Scientist: The target is a bacterial antitoxin: MREVQASDAKTHLPQLLDDVERGETIVITRHGRAIARLVPEADRRQEEIDAAIEAIKALRTRTGKIAADDLLATRHEGHKY

The starting antibody Fv, with each chain numbered sequentially, is: VH: EVQLVQSGAEVKKPGSSVKVSCKASGGTFSKYYYSWVRQAPGQGLEWMGGIDLKYDTINYAQKFQGRVTITADESTSTAYMELSSLRSEDTAVYYCARAESLLEGADSWGQGTLVTVSS VL: NFMLTQPHSVSESPGKTVTISCTRSSGSIVSSDIYWYQQRPGSAPTTVIYRNNKRPSGVPDRFSGSIDSSSNSASLTISGLKTEDEADYYCQSFDYSSSVHVFGGGTKLTVL

Colleague: None of these binders has been made or assayed, so all structures and binding effects are predictions.

Scientist: The first trial changes VH S to R at position 30, E to S at 100 and L to S at 103, plus VL V to G at 30. What happens?

Colleague: VH S30 has no steady contact, E100 forms a salt bridge with target R22, and L103 rests against target H12, Q15 and L16. VL V30 pairs backbones with target E3. The variant is predicted to bind far worse and cannot be placed reliably. Removing so much side-chain contact may be responsible.

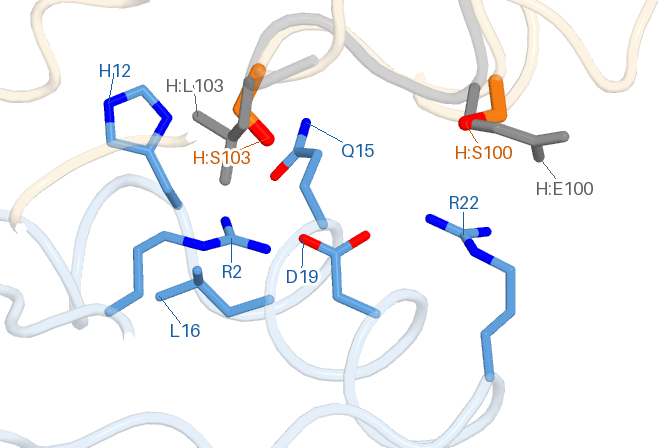
VH L to S at 103 and E to S at 100 near target H12, Q15, L16 and R22, with old side chains gray, new ones orange and target residues blue. Only one of the repeated predictions is pictured each time, with dashes for its possible hydrogen bonds; only those that persist from model to model count as bonds in the text.

Scientist: With the start still as our template, what about VH E to Y at position 104 and VL D to N at 33?

Colleague: Both acids form salt bridges with target R2. The calculation disfavors the change. VH Y104 hydrogen-bonds to target D19 and R22, but VL N33 only grazes target R2, perhaps too little return for the lost bridges.

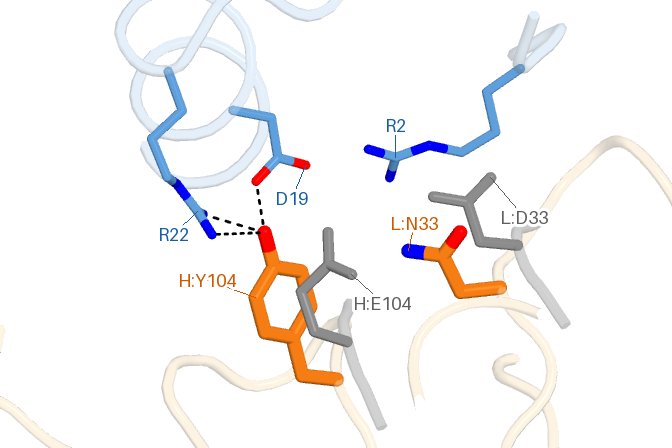
VH E to Y at 104 and VL D to N at 33, with target R2, D19 and R22.

Scientist: And VH L to N at position 102, with VL R to Y at 51, K to Y at 54 and Y to A at 96?

Colleague: VH L102 and VL K54 make only glancing contact. VL R51 pairs with target E24, and VL Y96 covers target V4, D8 and H12. This is expected to be a much weaker binder. No dependable pose emerges, though losing the Y96 ring plausibly contributes.

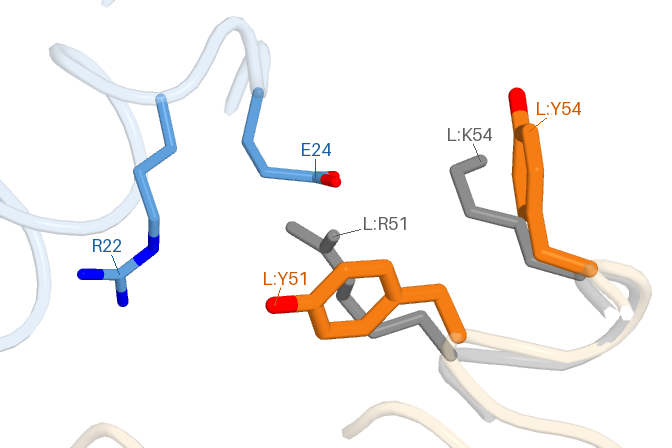
VL R to Y at 51 and K to Y at 54, overlaid on the template pose near target R22 and E24.

Scientist: How about VH D to P at position 52 and Y to W at 55, with VL S to D at 32 and S to R at 99?

Colleague: VH Y55 lies against target P14, Q15 and D18, VL S99 hydrogen-bonds to target H12, and the other two hardly engage. The set is predicted to be strongly deleterious. Its placement is uncertain, so contacts cannot explain why.

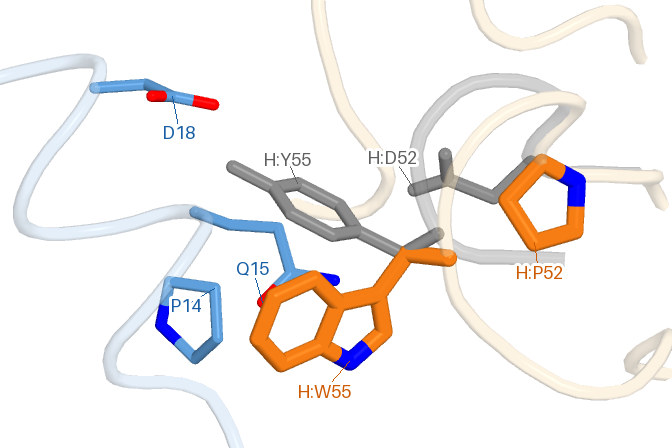
VH Y to W at 55 and D to P at 52, overlaid on the template pose near target P14, Q15 and D18.

Scientist: Next is VH E to W at position 100, with VL V to L at 30, S to T at 32 and D to Y at 33.

Colleague: VH E100 pairs with target R22, VL V30 contacts target E3, and VL S32 brushes target R2. VL D33 bridges to target R2 but sits near the acidic target E24. The variant is predicted to bind better and becomes the template. VH W100 leans on target R22, while VH E104 switches its salt bridge from target R2 to R22. VL L30 and T32 keep the earlier contacts. VL Y33 lies against target R2 and E24 and hydrogen-bonds to the latter, suggesting that a neutral ring suits this patch of mixed charge.

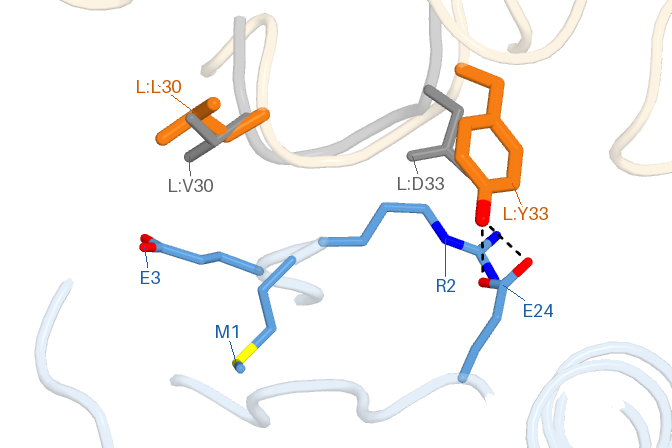
VL V to L at 30 and D to Y at 33, with target M1, R2, E3 and E24.

Scientist: What of VH Y to D at position 55 and S to G at 101, with VL L to G at 30 and S to M at 31?

Colleague: VH Y55 contacts target P14, Q15 and D18, VL L30 pairs backbones with target E3, and both serines touch only lightly. The result is far inferior by the score, with no trustworthy pose. An acid facing target D18 could be repelled, and glycines may loosen the loops.

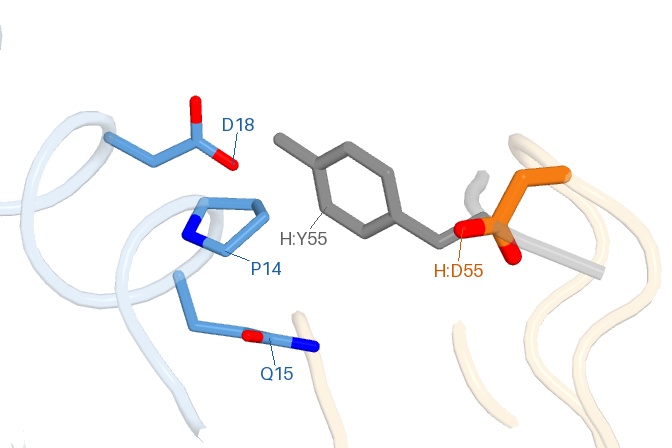
VH Y to D at 55, overlaid on the template pose beside target P14, Q15 and D18.

Scientist: Suppose VH changes K to H at position 54, and VL changes S to Q at 31 and R to D at 51.

Colleague: VH K54 and VL R51 form salt bridges with target D18 and E24 respectively, while VL S31 skims the target's N-terminus. Binding is predicted to be worse. VH H54 and VL Q31 make only faint contact. VL D51 pairs with target K80 but lies near target E24, so the charges probably match less well overall.

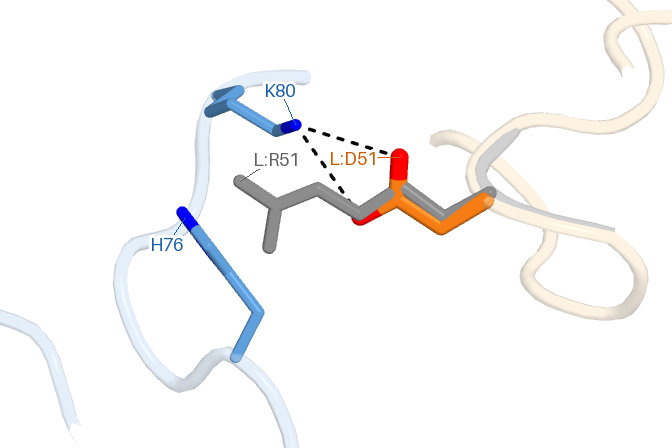
VL R to D at 51 near target H76 and K80, with the template overlaid on the new pose.

Scientist: What do VL I to Y at position 34 and S to T at 99 do?

Colleague: VL I34 has no stable contact, and S99 hydrogen-bonds to target H12. The pair is favored by the calculation and joins the template. VL Y34 still lacks steady contact, while T99 nestles against target H12. VL Y96 gains a backbone hydrogen bond with that histidine, and VH W100 reaches target D18. Either mutation might subtly reposition the loops.

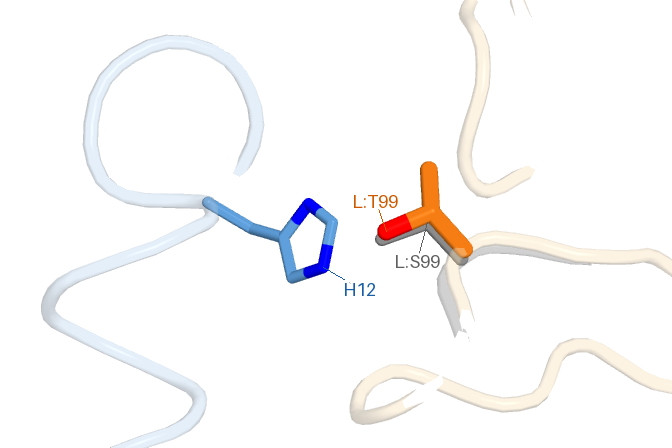
VL S to T at 99 beside target H12.

Scientist: Then VH K to A at position 54 and Y to H at 55, with VL Y to Q at 33 and R to F at 51?

Colleague: Both VH residues bond to target D18, and both VL residues to target E24. A much weaker binder is expected. VH H55 and VL Q33 retain hydrogen bonds, and VL F51 meets target R22, but both salt bridges disappear. That loss, with less packing on target E24, may outweigh hydrogen bonds gained elsewhere.

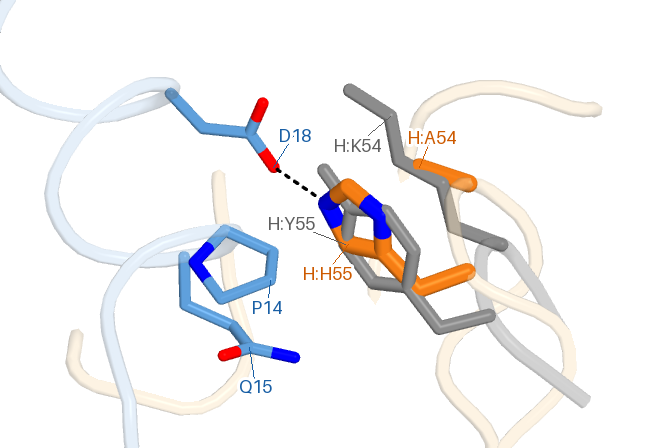
VH Y to H at 55 and K to A at 54, with target P14, Q15 and D18.

Scientist: How does VH W to R at position 100 fare with VL R to Y at 51?

Colleague: VH W100 rests on target D18 and R22, while VL R51 pairs with target E24 near the like-charged target R22. The change is predicted to be about neutral, so the template stays. VH R100 lies against target R22 despite their charges, and VL Y51 has no steady contact. The bridge from VL 51 thus seems dispensable here.

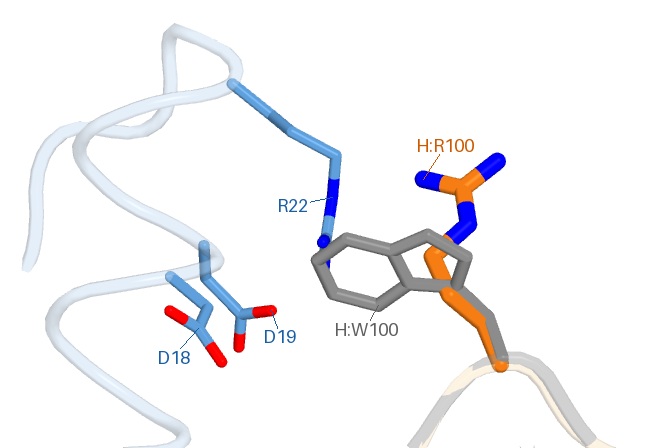
VH W to R at 100 near target D18, D19 and R22.

Scientist: Consider VH W to S at position 100 and L to S at 103, with VL L to S at 30 and Y to D at 33.

Colleague: The two VH residues cover target H12, Q15, L16, D18 and R22, and the VL pair touches target R2, E3 and E24. The calculation strongly disfavors this set. Both VH serines scarcely reach the target, so lost packing is a likely cause. VL S30 keeps the backbone bond, while D33 returns an acid to the neighborhood of target E24.

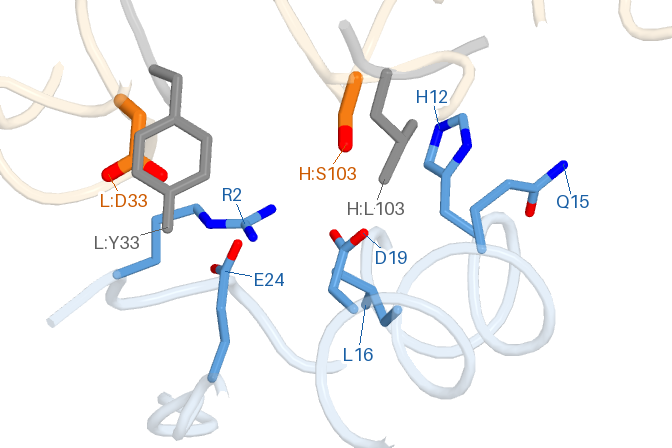
VH L to S at 103 and VL Y to D at 33, with target R2, H12, Q15, L16 and E24.

Scientist: And VH L to N at position 102 with VL S to T at 97?

Colleague: VH L102 grazes target H12 and Q15, and VL S97 grazes target D8. The variant is inferior by the score. Yet VH N102 hydrogen-bonds to target Q15, and VL T97 to target D8. The contacts offer no clear explanation, although VL R51 now lies near the positive target R2.

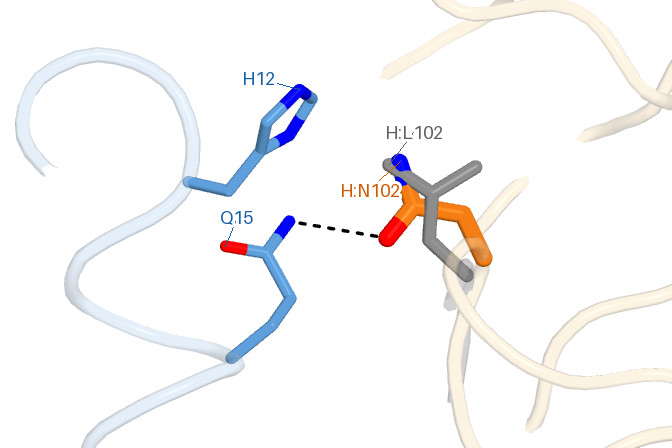
VH L to N at 102 beside target H12 and Q15.

Scientist: What about VH S to R at position 30, S to N at 101 and E to S at 104?

Colleague: Neither serine has a steady contact. VH E104 pairs with target R22 but sits near target D19 and E24. These mutations are predicted to be beneficial and enter the template. VH N101 hydrogen-bonds to target D19 and the Q15 backbone, S104 brushes target R22, and R30 makes no lasting contact. VH D52 and W100 gain hydrogen bonds to target Q15 and D19 respectively. New bonds and reduced repulsion may both help.

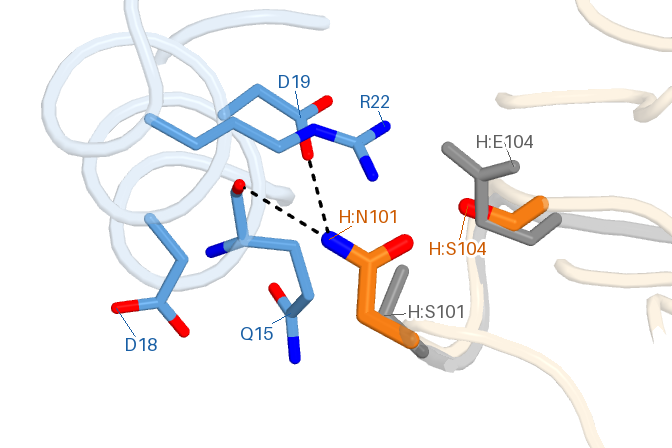
VH S to N at 101 and E to S at 104, with target Q15, D18, D19 and R22.

Scientist: What follows from VL F to L at position 94 and Y to T at 96?

Colleague: Both rings press against target H12, and VL Y96 also covers target V4 and D8. The variant is predicted to bind worse. VL L94 loses contact. VL T96 hydrogen-bonds to target D8 and keeps the backbone bond with target H12, which apparently cannot replace the aromatic packing.

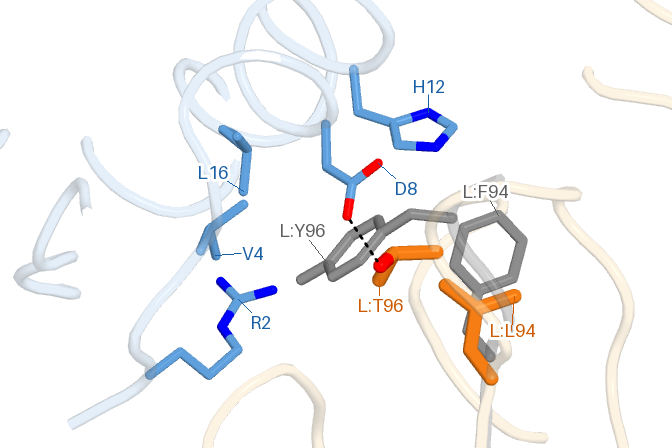
VL Y to T at 96 and F to L at 94 near target V4, D8 and H12.

Scientist: Take VH D to R at position 52, with VL Y to R at 33, R to S at 51 and Y to T at 96.

Colleague: VH D52 bonds to target Q15, VL Y33 and R51 engage target E24, and VL Y96 spans target V4, D8 and H12. The combination is predicted to be highly deleterious. VH R52 and VL R33 form salt bridges with target D18 and E24 respectively, but VL S51 disengages and T96 misses target V4. Lost packing and repulsion between VL R33 and target R2 may dominate.

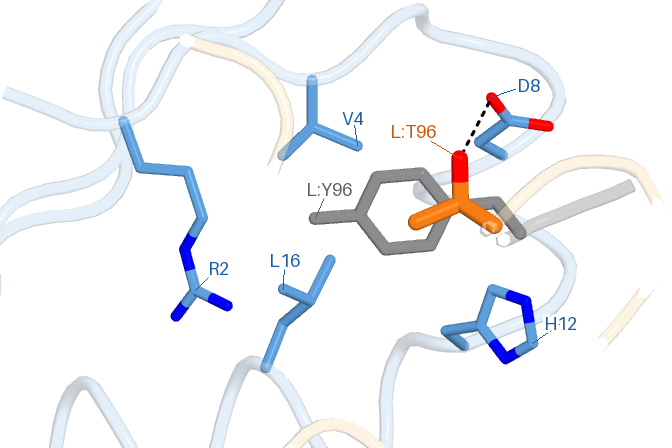
VL Y to T at 96 with target V4, D8 and H12.

Scientist: And VH N to S at position 101 with VL Y to D at 33?

Colleague: VH N101 bonds to target Q15 and D19, and VL Y33 spans target R2 and E24. Reverting both is expected to give a weaker binder. VH S101 still touches target Q15 but lacks the hydrogen bonds, and VL D33 bridges to target R2 while sitting near target E24. Contacts with target H12 also thin out. Either reversion could be responsible.

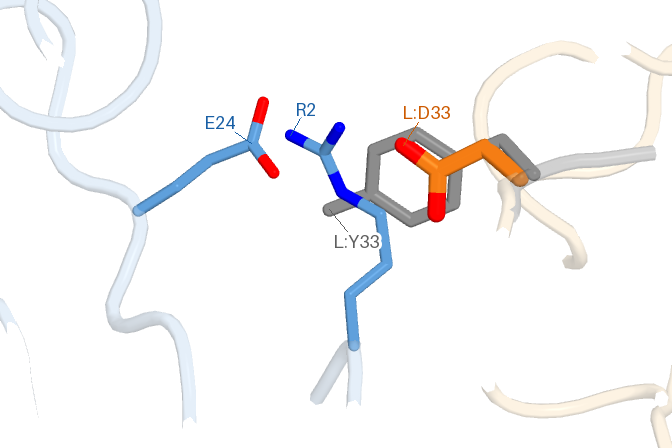
VL Y to D at 33 beside target R2 and E24.

Scientist: Which design comes out best?

Colleague: The template carrying VH R30, W100, N101 and S104 with VL L30, T32, Y33, Y34 and T99. Its interface is confidently modelled, and it is predicted to bind far better than the start: VH: EVQLVQSGAEVKKPGSSVKVSCKASGGTFRKYYYSWVRQAPGQGLEWMGGIDLKYDTINYAQKFQGRVTITADESTSTAYMELSSLRSEDTAVYYCARAWNLLSGADSWGQGTLVTVSS VL: NFMLTQPHSVSESPGKTVTISCTRSSGSILSTYYYWYQQRPGSAPTTVIYRNNKRPSGVPDRFSGSIDSSSNSASLTISGLKTEDEADYYCQSFDYSSTVHVFGGGTKLTVL

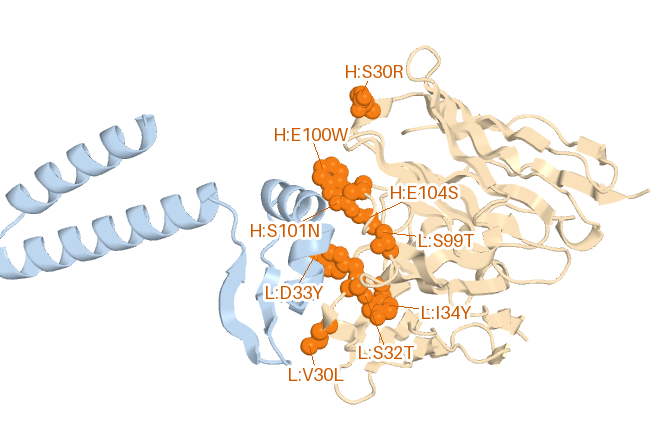
The final complex, with the target pale blue, the binder pale orange and side chains that differ from the start as orange spheres.

Scientist: So what does this target want?

Colleague: The predictions favor substantial side chains along the target's helical stretch from H12 to R22: aromatics at VH 55 and VL 94 and 96, leucine at VH 103, and tryptophan or perhaps arginine at VH 100. They also favor threonine at VL 99 beside target H12, and polar partners for the target's acids: VH K54 for D18, VH N101 for D19 and VL Y33 for E24. VL 30 holds target E3 through a backbone bond that survives several side chains.

They argue against shrinking the packing residues, placing acids near target D18, D19 or E24, and trading rings for extra polar bonds. Because every trial combines mutations, each preference remains an inference.